Interviewer: The target is a macro domain-containing protein from Thomasclavelia spiroformis.

Target sequence: MGFKIINGDITEIESDAIVNAANSYLRQGGGVCGAIFNKAGAKELQNECDQKGYCKPGEAIITKGYNLKAKYIIHAVGSDLS

Starting antibody Fv: VH: QVQLLESGAELARPGASVKLSCKASGYTFTNRQMQWVRQRPGQGLEWIGAIFPNYDVPRYSQKFKGKATLTADTSSSTASMQLSSLASEDSAVYYCARYENGKIYWGQGTSVTVSS VL: DIQMTQSPSSLSASLGGKVTITCKANQDVNDYLAWYQHKPGKGPRLLIYYADDLESGISSRFSGSGSGRDYSFSISNLEPEDAATYYCLQNIGILITFGGGTKLEIK

Predicted complex (target, then binder):
Amino acid sequence: MGFKIINGDITEIESDAIVNAANSYLRQGGGVCGAIFNKAGAKELQNECDQKGYCKPGEAIITKGYNLKAKYIIHAVGSDLS
Amino acid sequence: QVQLLESGAELARPGASVKLSCKASGYTFTNRQMQWVRQRPGQGLEWIGAIFPNYDVPRYSQKFKGKATLTADTSSSTASMQLSSLASEDSAVYYCARYENGKIYWGQGTSVTVSS
Amino acid sequence: DIQMTQSPSSLSASLGGKVTITCKANQDVNDYLAWYQHKPGKGPRLLIYYADDLESGISSRFSGSGSGRDYSFSISNLEPEDAATYYCLQNIGILITFGGGTKLEIK
């Protein structure tokens, strides 16, 4: 199966999962992270993230997609590349 | 239910160190943020920092780097803050607080008095 | 860092009246804004969280509103026990910052 690049709002993509560029504390951020939280339902998503707690750089956790068209959100915390 | 039991009042001399403790119960201590805040007499509230007890990565406000050291002992569900090189401006009430679901719940505070 | 500008710094108001306090952030805090009541000798008490959600057990005389960078807090039908210092707090992300506080006196 091939790879496809699309222009679009990640919050409107129909898929099994979308990826959030998360911080280690799993708190709502700005930009794309903020858009994902707002579209999913910020309070409900934040509550599930708070139950997950801390996510180490280089790791990821999965939550429900809530009001997103995607079923799940993969919250990936980037490694510190500095 | 959820309880934060802070250590008793401290009286210290300038230049000394003190260690404040905050014993938590009624929630999963190890994977939740514990916050520390102070209020000097007649002043507003100041955030000191936060810690996840399971992880050795506390975060501090710039003002309190080098002044405060946050630790946690998961076996006793106790968060601690050491204040070093105490000066009169460090006289304040110090609160521990926990974050959960957009809310911050506070302990009753610990008074620290620094006098010559 | 996110800075919160709270106004006014003090208020005096009559029983049964209404007051409004504002907080302005220097960055968008996306409704991660809470309001606390603080009385001497006690820890701050949560009143409003997520900008406009009333905490369980808190009177509906307290209300919050606003979005983005501009937030307001109101107390209606003032009672004597409302005399206190009120603070806004932002908690978007890890770092927490407070407004300077508003001392409310009931005359």

Designer: All structures and outcomes here come from computation, not experimental measurement.

Interviewer: Numbering each chain sequentially, what does VH F52I+Y55H with VL I92F do?

Designer: I'll mark binder residues VH or VL; the rest are the target's. In CDR-H2, VH Phe52 rests against Tyr25, Gly53 and Tyr54, and VH Tyr55 against Tyr54 and Lys56. In CDR-L3, VL Ile92 grazes Gln28. The variant ranks better and becomes the best design so far. The smaller VH side chains both keep Tyr54, while VL Phe92 lies against Gln28. That fuller packing may help, but the mutations share the credit.

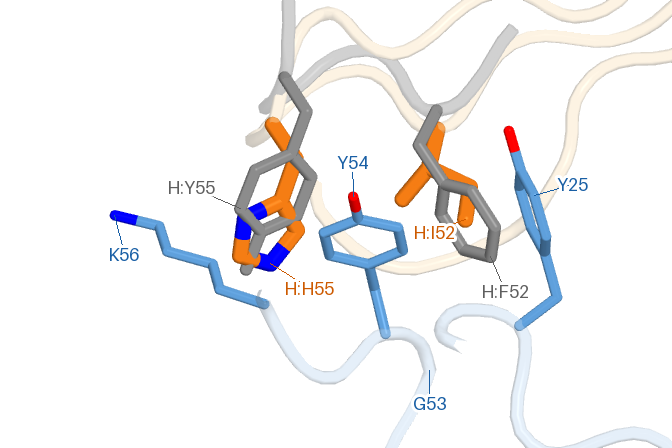
VH F52I+Y55H beside Tyr25, Gly53, Tyr54 and Lys56, with old side chains gray, new ones orange and target residues blue. In every panel, a dashed line is a polar contact in that particular model; the description keeps to bonds found in a majority of the models.

Interviewer: What about VH Y99M, in CDR-H3?

Designer: VH Tyr99 hydrogen-bonds to Arg27 and Asp50 and packs against the latter. The ranking is essentially unchanged, so tyrosine stays. Methionine only brushes Arg27, but VH Asn31 gains contacts with Gly53 and Tyr54, perhaps compensating.

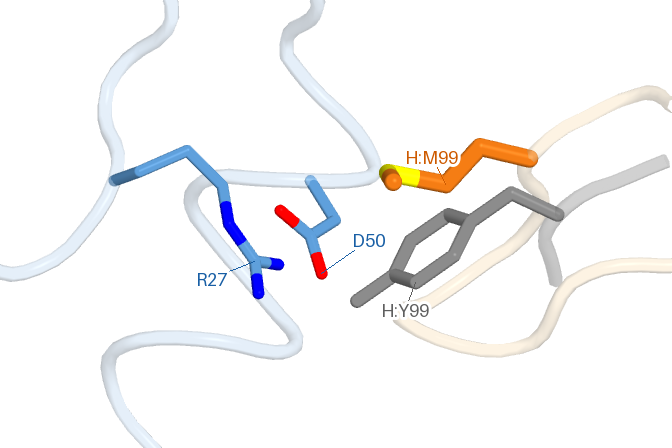
VH Y99M with Arg27 and Asp50.

Interviewer: And VH N31S with VL F92T+G93E?

Designer: VH Asn31, in CDR-H1, skims Gln51 and Gly53. VL Phe92 covers Gln28, and the VL Gly93 backbone hydrogen-bonds to Arg27. This ranks far worse, with no reliable placement of the antibody. Removing a ring and replacing a flexible glycine may disrupt CDR-L3, though no single mutation can be blamed.

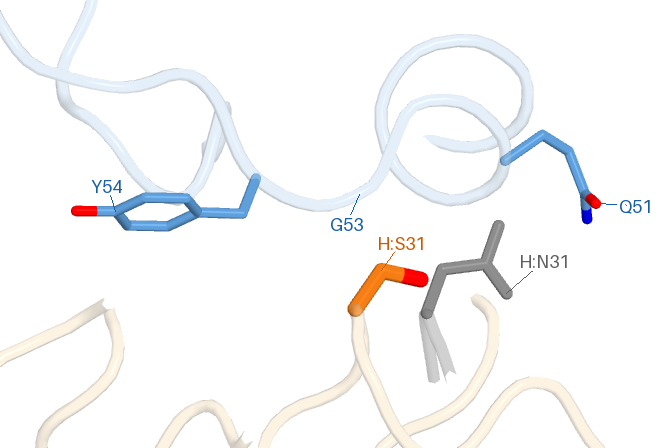
VH N31S near Gln51, Gly53 and Tyr54.

Interviewer: How does VH Y99N fare?

Designer: It replaces the same tyrosine spanning Arg27 and Asp50, and the modelled interface deteriorates. Asparagine hardly reaches either, although CDR-H1 gains backbone bonds to Gln51 and Tyr54. Since methionine is tolerated, length or nonpolar bulk may matter more than hydrogen bonding here.

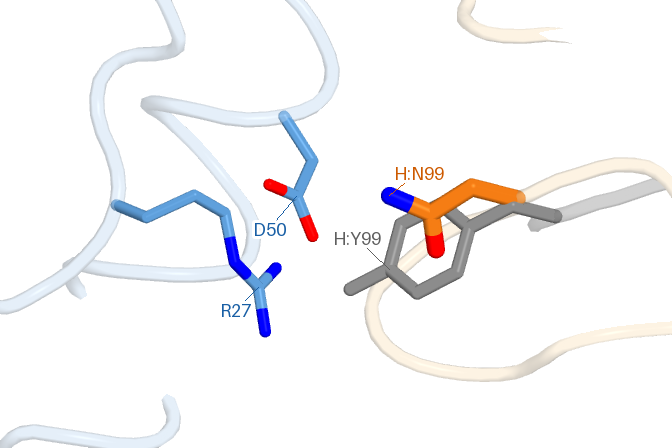
VH Y99N with Arg27 and Asp50.

Interviewer: What happens with VL N30D, in CDR-L1?

Designer: VL Asn30 hydrogen-bonds to Asn38, on a target helix. The calculation strongly disfavors the mutation and yields no trustworthy pose. Aspartate is similar in size but charged and unable to donate a side-chain hydrogen bond, which may spoil that pairing.

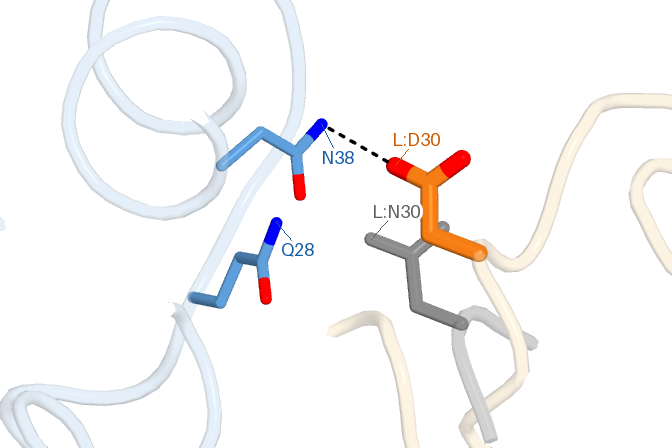
VL N30D near Gln28 and Asn38.

Interviewer: And VL N30R+Y50T+D53S?

Designer: Besides the VL Asn30 bond to Asn38, this involves the CDR-L2 hold on helical Lys43: VL Tyr50 packs against it and bonds to its backbone, while VL Asp53 forms a salt bridge. The variant is far inferior by the score, and its placement is uncertain. Altering all these contacts at once probably costs too much.

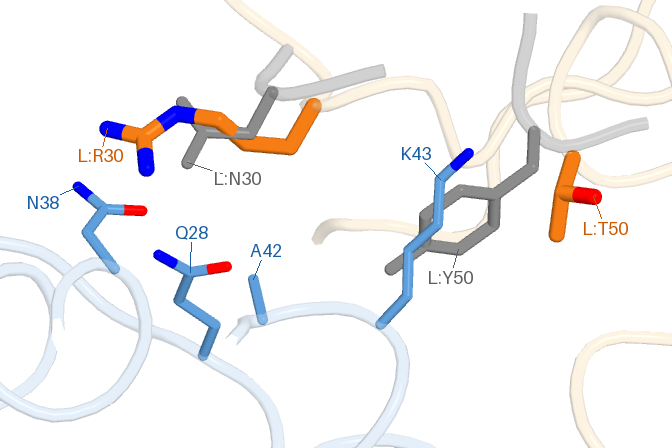
VL N30R+Y50T amid Gln28, Asn38, Ala42 and Lys43.

Interviewer: What does VL Y32K do?

Designer: VL Tyr32, in CDR-L1, hydrogen-bonds to Gln28 and lies against both it and Gln46. Lysine underperforms badly in silico, leaving no dependable pose. A flexible, charged chain seems a poor substitute for a flat ring between these glutamines.

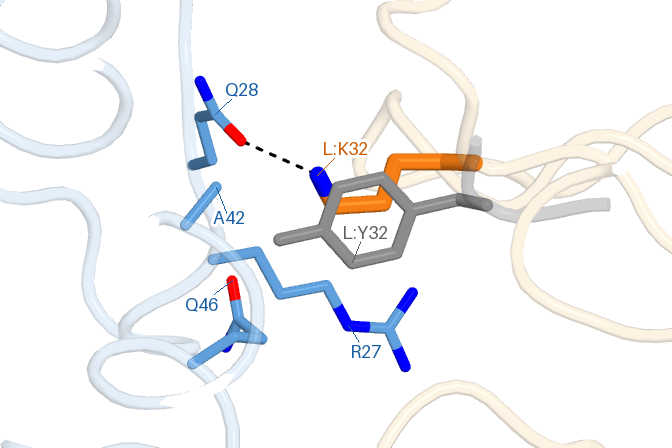
VL Y32K among Arg27, Gln28, Ala42 and Gln46.

Interviewer: And VL Y32I?

Designer: Again the tyrosine bridging Gln28 and Gln46 goes, and the design ranks much worse. Isoleucine packs against Gln28 alone. VL Asn30 picks up a bond to Gln28, but VL Gly93 loses its bond to Arg27. Hydrophobicity apparently cannot replace tyrosine's shape and hydroxyl.

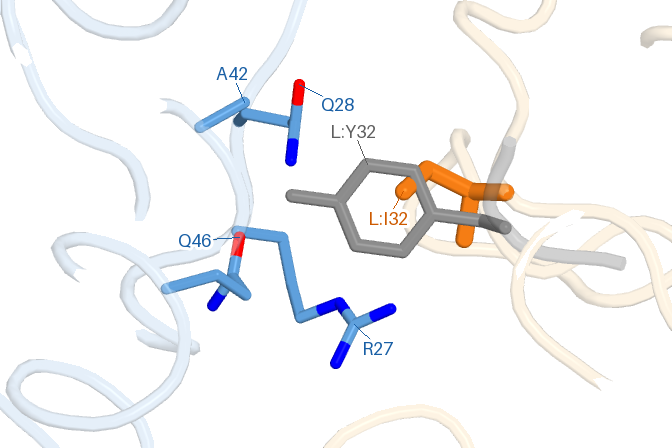
VL Y32I among Arg27, Gln28, Ala42 and Gln46.

Interviewer: How about VL I96F, in CDR-L3?

Designer: VL Ile96 has no consistent contact with the target. The modelled interface improves, making this the best design so far. Phenylalanine reaches Arg27, and aromatic faces generally suit arginine's flat, charged end. VH Asn101 also settles against Asn47. These gains seem to outweigh VH Tyr99 losing Asp50.

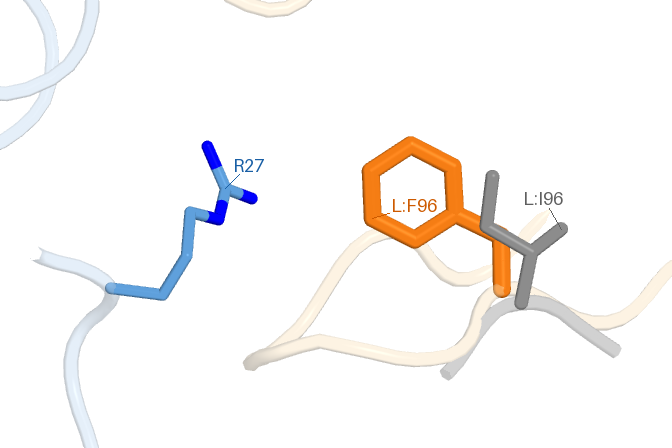
VL I96F beside Arg27.

Interviewer: What comes of VH I52E with VL G93S+F96I?

Designer: VH Ile52 sits against Tyr54, while the VL Gly93 backbone and VL Phe96 ring engage Arg27. The result is far inferior by the score. Glutamate touches Tyr25 and Tyr54, and VH Tyr99 regains Asp50, but VL positions 93, 94 and 96 and VH Tyr99 all release Arg27. That loss is a plausible cause, though the mutations' effects cannot be separated.

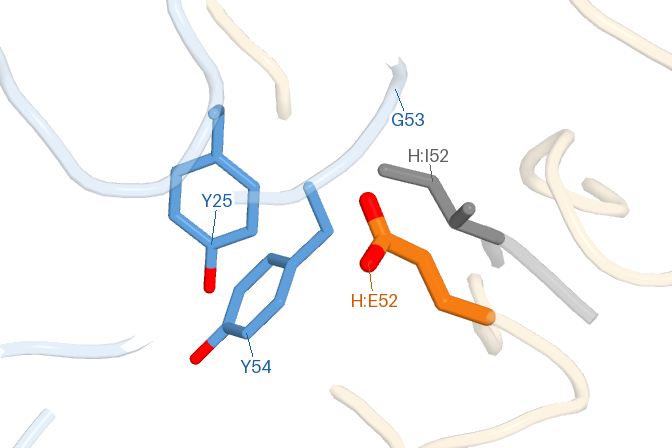
VH I52E near Tyr25, Gly53 and Tyr54.

Interviewer: And VH R32E+N101F with VL D53K?

Designer: VH Arg32 just reaches Gln51, VH Asn101 packs against Asn47, and VL Asp53 pairs with Lys43. The modelled interface deteriorates sharply. Glutamate makes no lasting contact, while phenylalanine spreads over helical Asn47, Asp50 and Gln51. VL Lys53 puts a positive charge beside Lys43, so repulsion is one suspect.

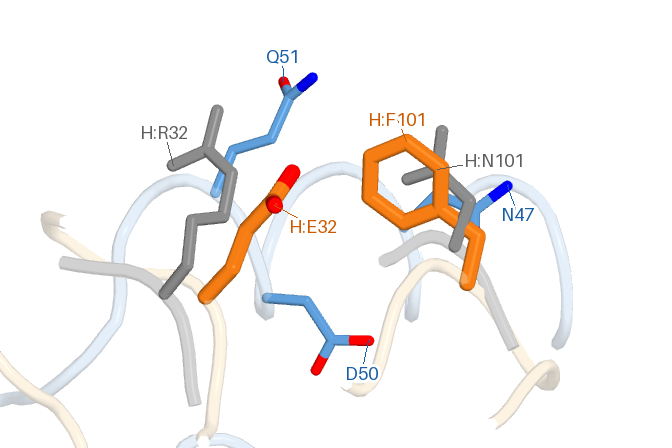
VH R32E+N101F near Asn47, Asp50 and Gln51.

Interviewer: What does VL N30D do now that VL Phe96 is present?

Designer: VL Asn30 still bonds to Asn38, and the variant ranks worse. This time there is a pose: aspartate bonds to Gln28 instead, VH Ile52 shifts from Tyr54 to Gly53, and VH Arg59 comes near the similarly charged Arg27. Both results suggest that the neutral amide suits Asn38 better.

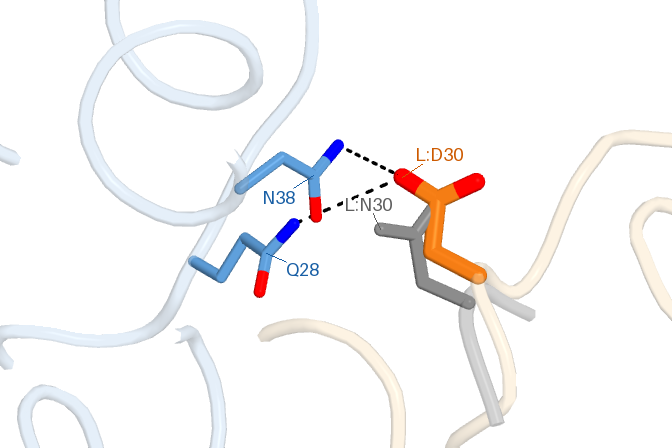
VL N30D with Gln28 and Asn38.

Interviewer: How about VH I52M+N101Y with VL D53L?

Designer: The original residues contact Tyr54, Asn47 and Lys43, respectively. The calculation has no real preference, so nothing is carried forward. Methionine moves onto Gly53, leucine scarcely meets Lys43, and tyrosine lies against Lys43 and Asn47. That added packing may offset the lost salt bridge, which appears dispensable in this combination.

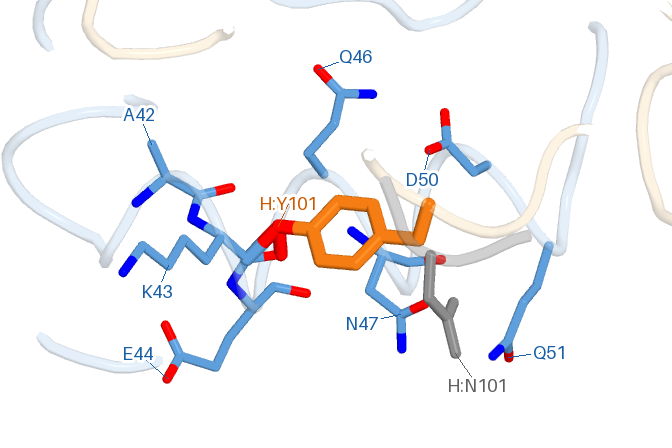
VH N101Y along the target stretch from Ala42 to Gln51, including Lys43 and Asn47.

Interviewer: And VH E100N with VL N91V+F96Y?

Designer: VH Glu100 grazes Gln51, the VL Asn91 backbone bonds to Arg27, and VL Phe96 packs against that arginine. The variant underperforms in silico. Valine keeps the backbone bond, but tyrosine hardly touches Arg27, and VH Asn100 finds no stable partner. VH Tyr99 recovers Asp50 while VH Asn101 leaves Asn47. Poorer packing on Arg27 may contribute.

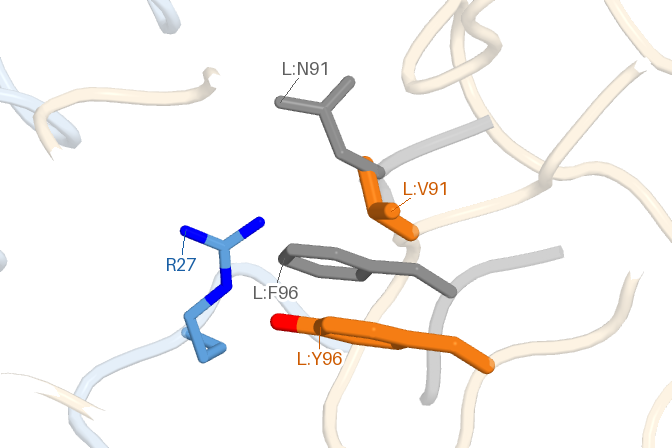
VL N91V+F96Y beside Arg27.

Interviewer: What about VH Y99K with VL Y32W+Y50L?

Designer: VH Tyr99 bonds to Arg27, VL Tyr32 spans Gln28 and Gln46, and VL Tyr50 rests on Lys43. Replacing them is heavily disfavored by the calculation, and no credible pose emerges. Lysine could repel Arg27 and tryptophan could crowd the glutamines, but both are conjecture.

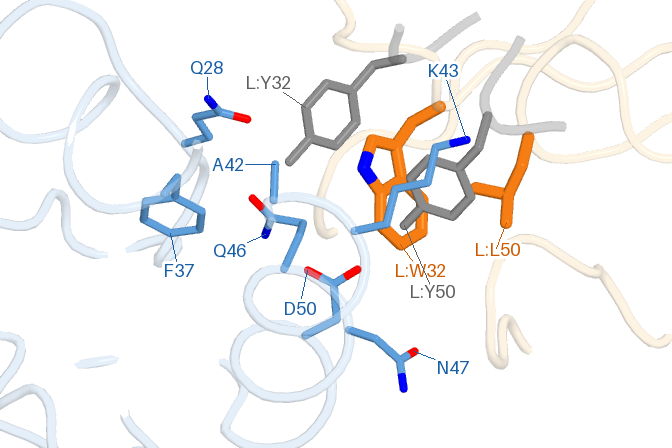
VL Y32W+Y50L amid Gln28, Phe37, Ala42, Lys43, Gln46, Asn47 and Asp50.

Interviewer: And VH N54R, in CDR-H2?

Designer: VH Asn54 makes no persistent target contact. The variant outperforms the best design so far in silico and is kept. Arginine hydrogen-bonds to the Gln51 backbone, probably because its length lets it reach a carbonyl near the helix end. VH Asn31 also gains packing on Gln51, as do VH Ile52 and VH His55 on Gly53.

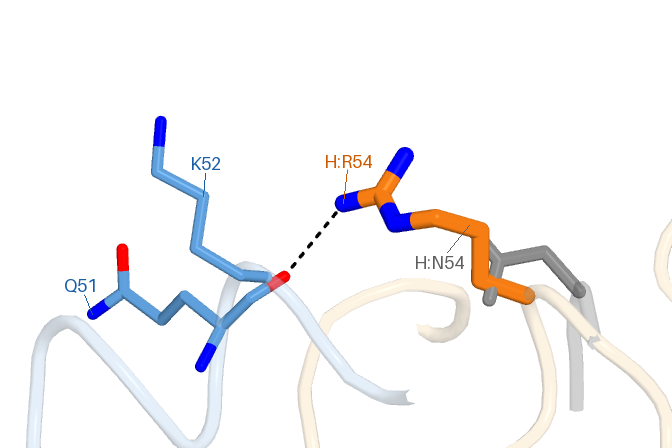
VH N54R near Gln51 and Lys52, with the old binder overlaid on the new pose.

Interviewer: Which design is best overall?

Designer: That one, carrying VH F52I+N54R+Y55H and VL I92F+I96F. It ranks far better than the start, with a confidently predicted interface.

Final sequence: VH: QVQLLESGAELARPGASVKLSCKASGYTFTNRQMQWVRQRPGQGLEWIGAIIPRHDVPRYSQKFKGKATLTADTSSSTASMQLSSLASEDSAVYYCARYENGKIYWGQGTSVTVSS VL: DIQMTQSPSSLSASLGGKVTITCKANQDVNDYLAWYQHKPGKGPRLLIYYADDLESGISSRFSGSGSGRDYSFSISNLEPEDAATYYCLQNFGILFTFGGGTKLEIK

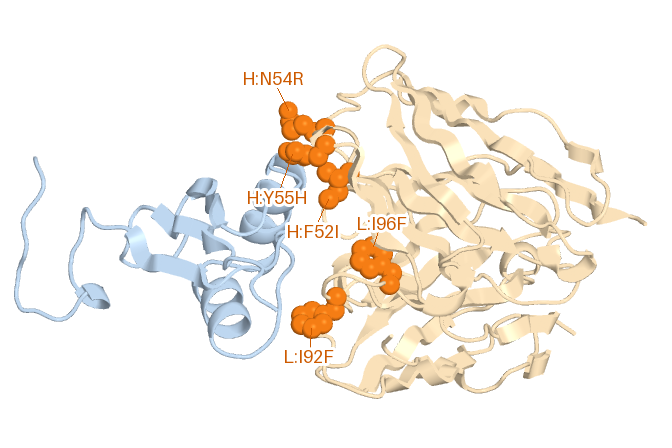
The whole final complex, target pale blue and binder pale orange, with side chains that differ from the start as orange spheres.

Interviewer: What does this target want from a binder?

Designer: The predictions favor enclosing the loop that carries Arg27 and Gln28. Arg27 takes backbone bonds from VL Asn91 and VL Gly93, packing from VL Ile94 and VL Phe96, and a bond from VH Tyr99, where methionine is also tolerated. Gln28 is served by the rings of VL Tyr32 and VL Phe92.

On the helices, they favor neutral VL Asn30 opposite Asn38 and a long hydrogen-bond donor, VH Arg54, at the Gln51 backbone. VL Tyr50 and VL Asp53 hold Lys43, and VH Ile52 and VH His55 cover Gly53 and Tyr54, though none of these is tested alone.

The predictions argue against aspartate at VL 30, lysine or isoleucine at VL 32, and asparagine at VH 99. Less certainly, since the evidence comes from combined mutations, they discourage replacing VL Gly93 or placing a positive charge beside Lys43.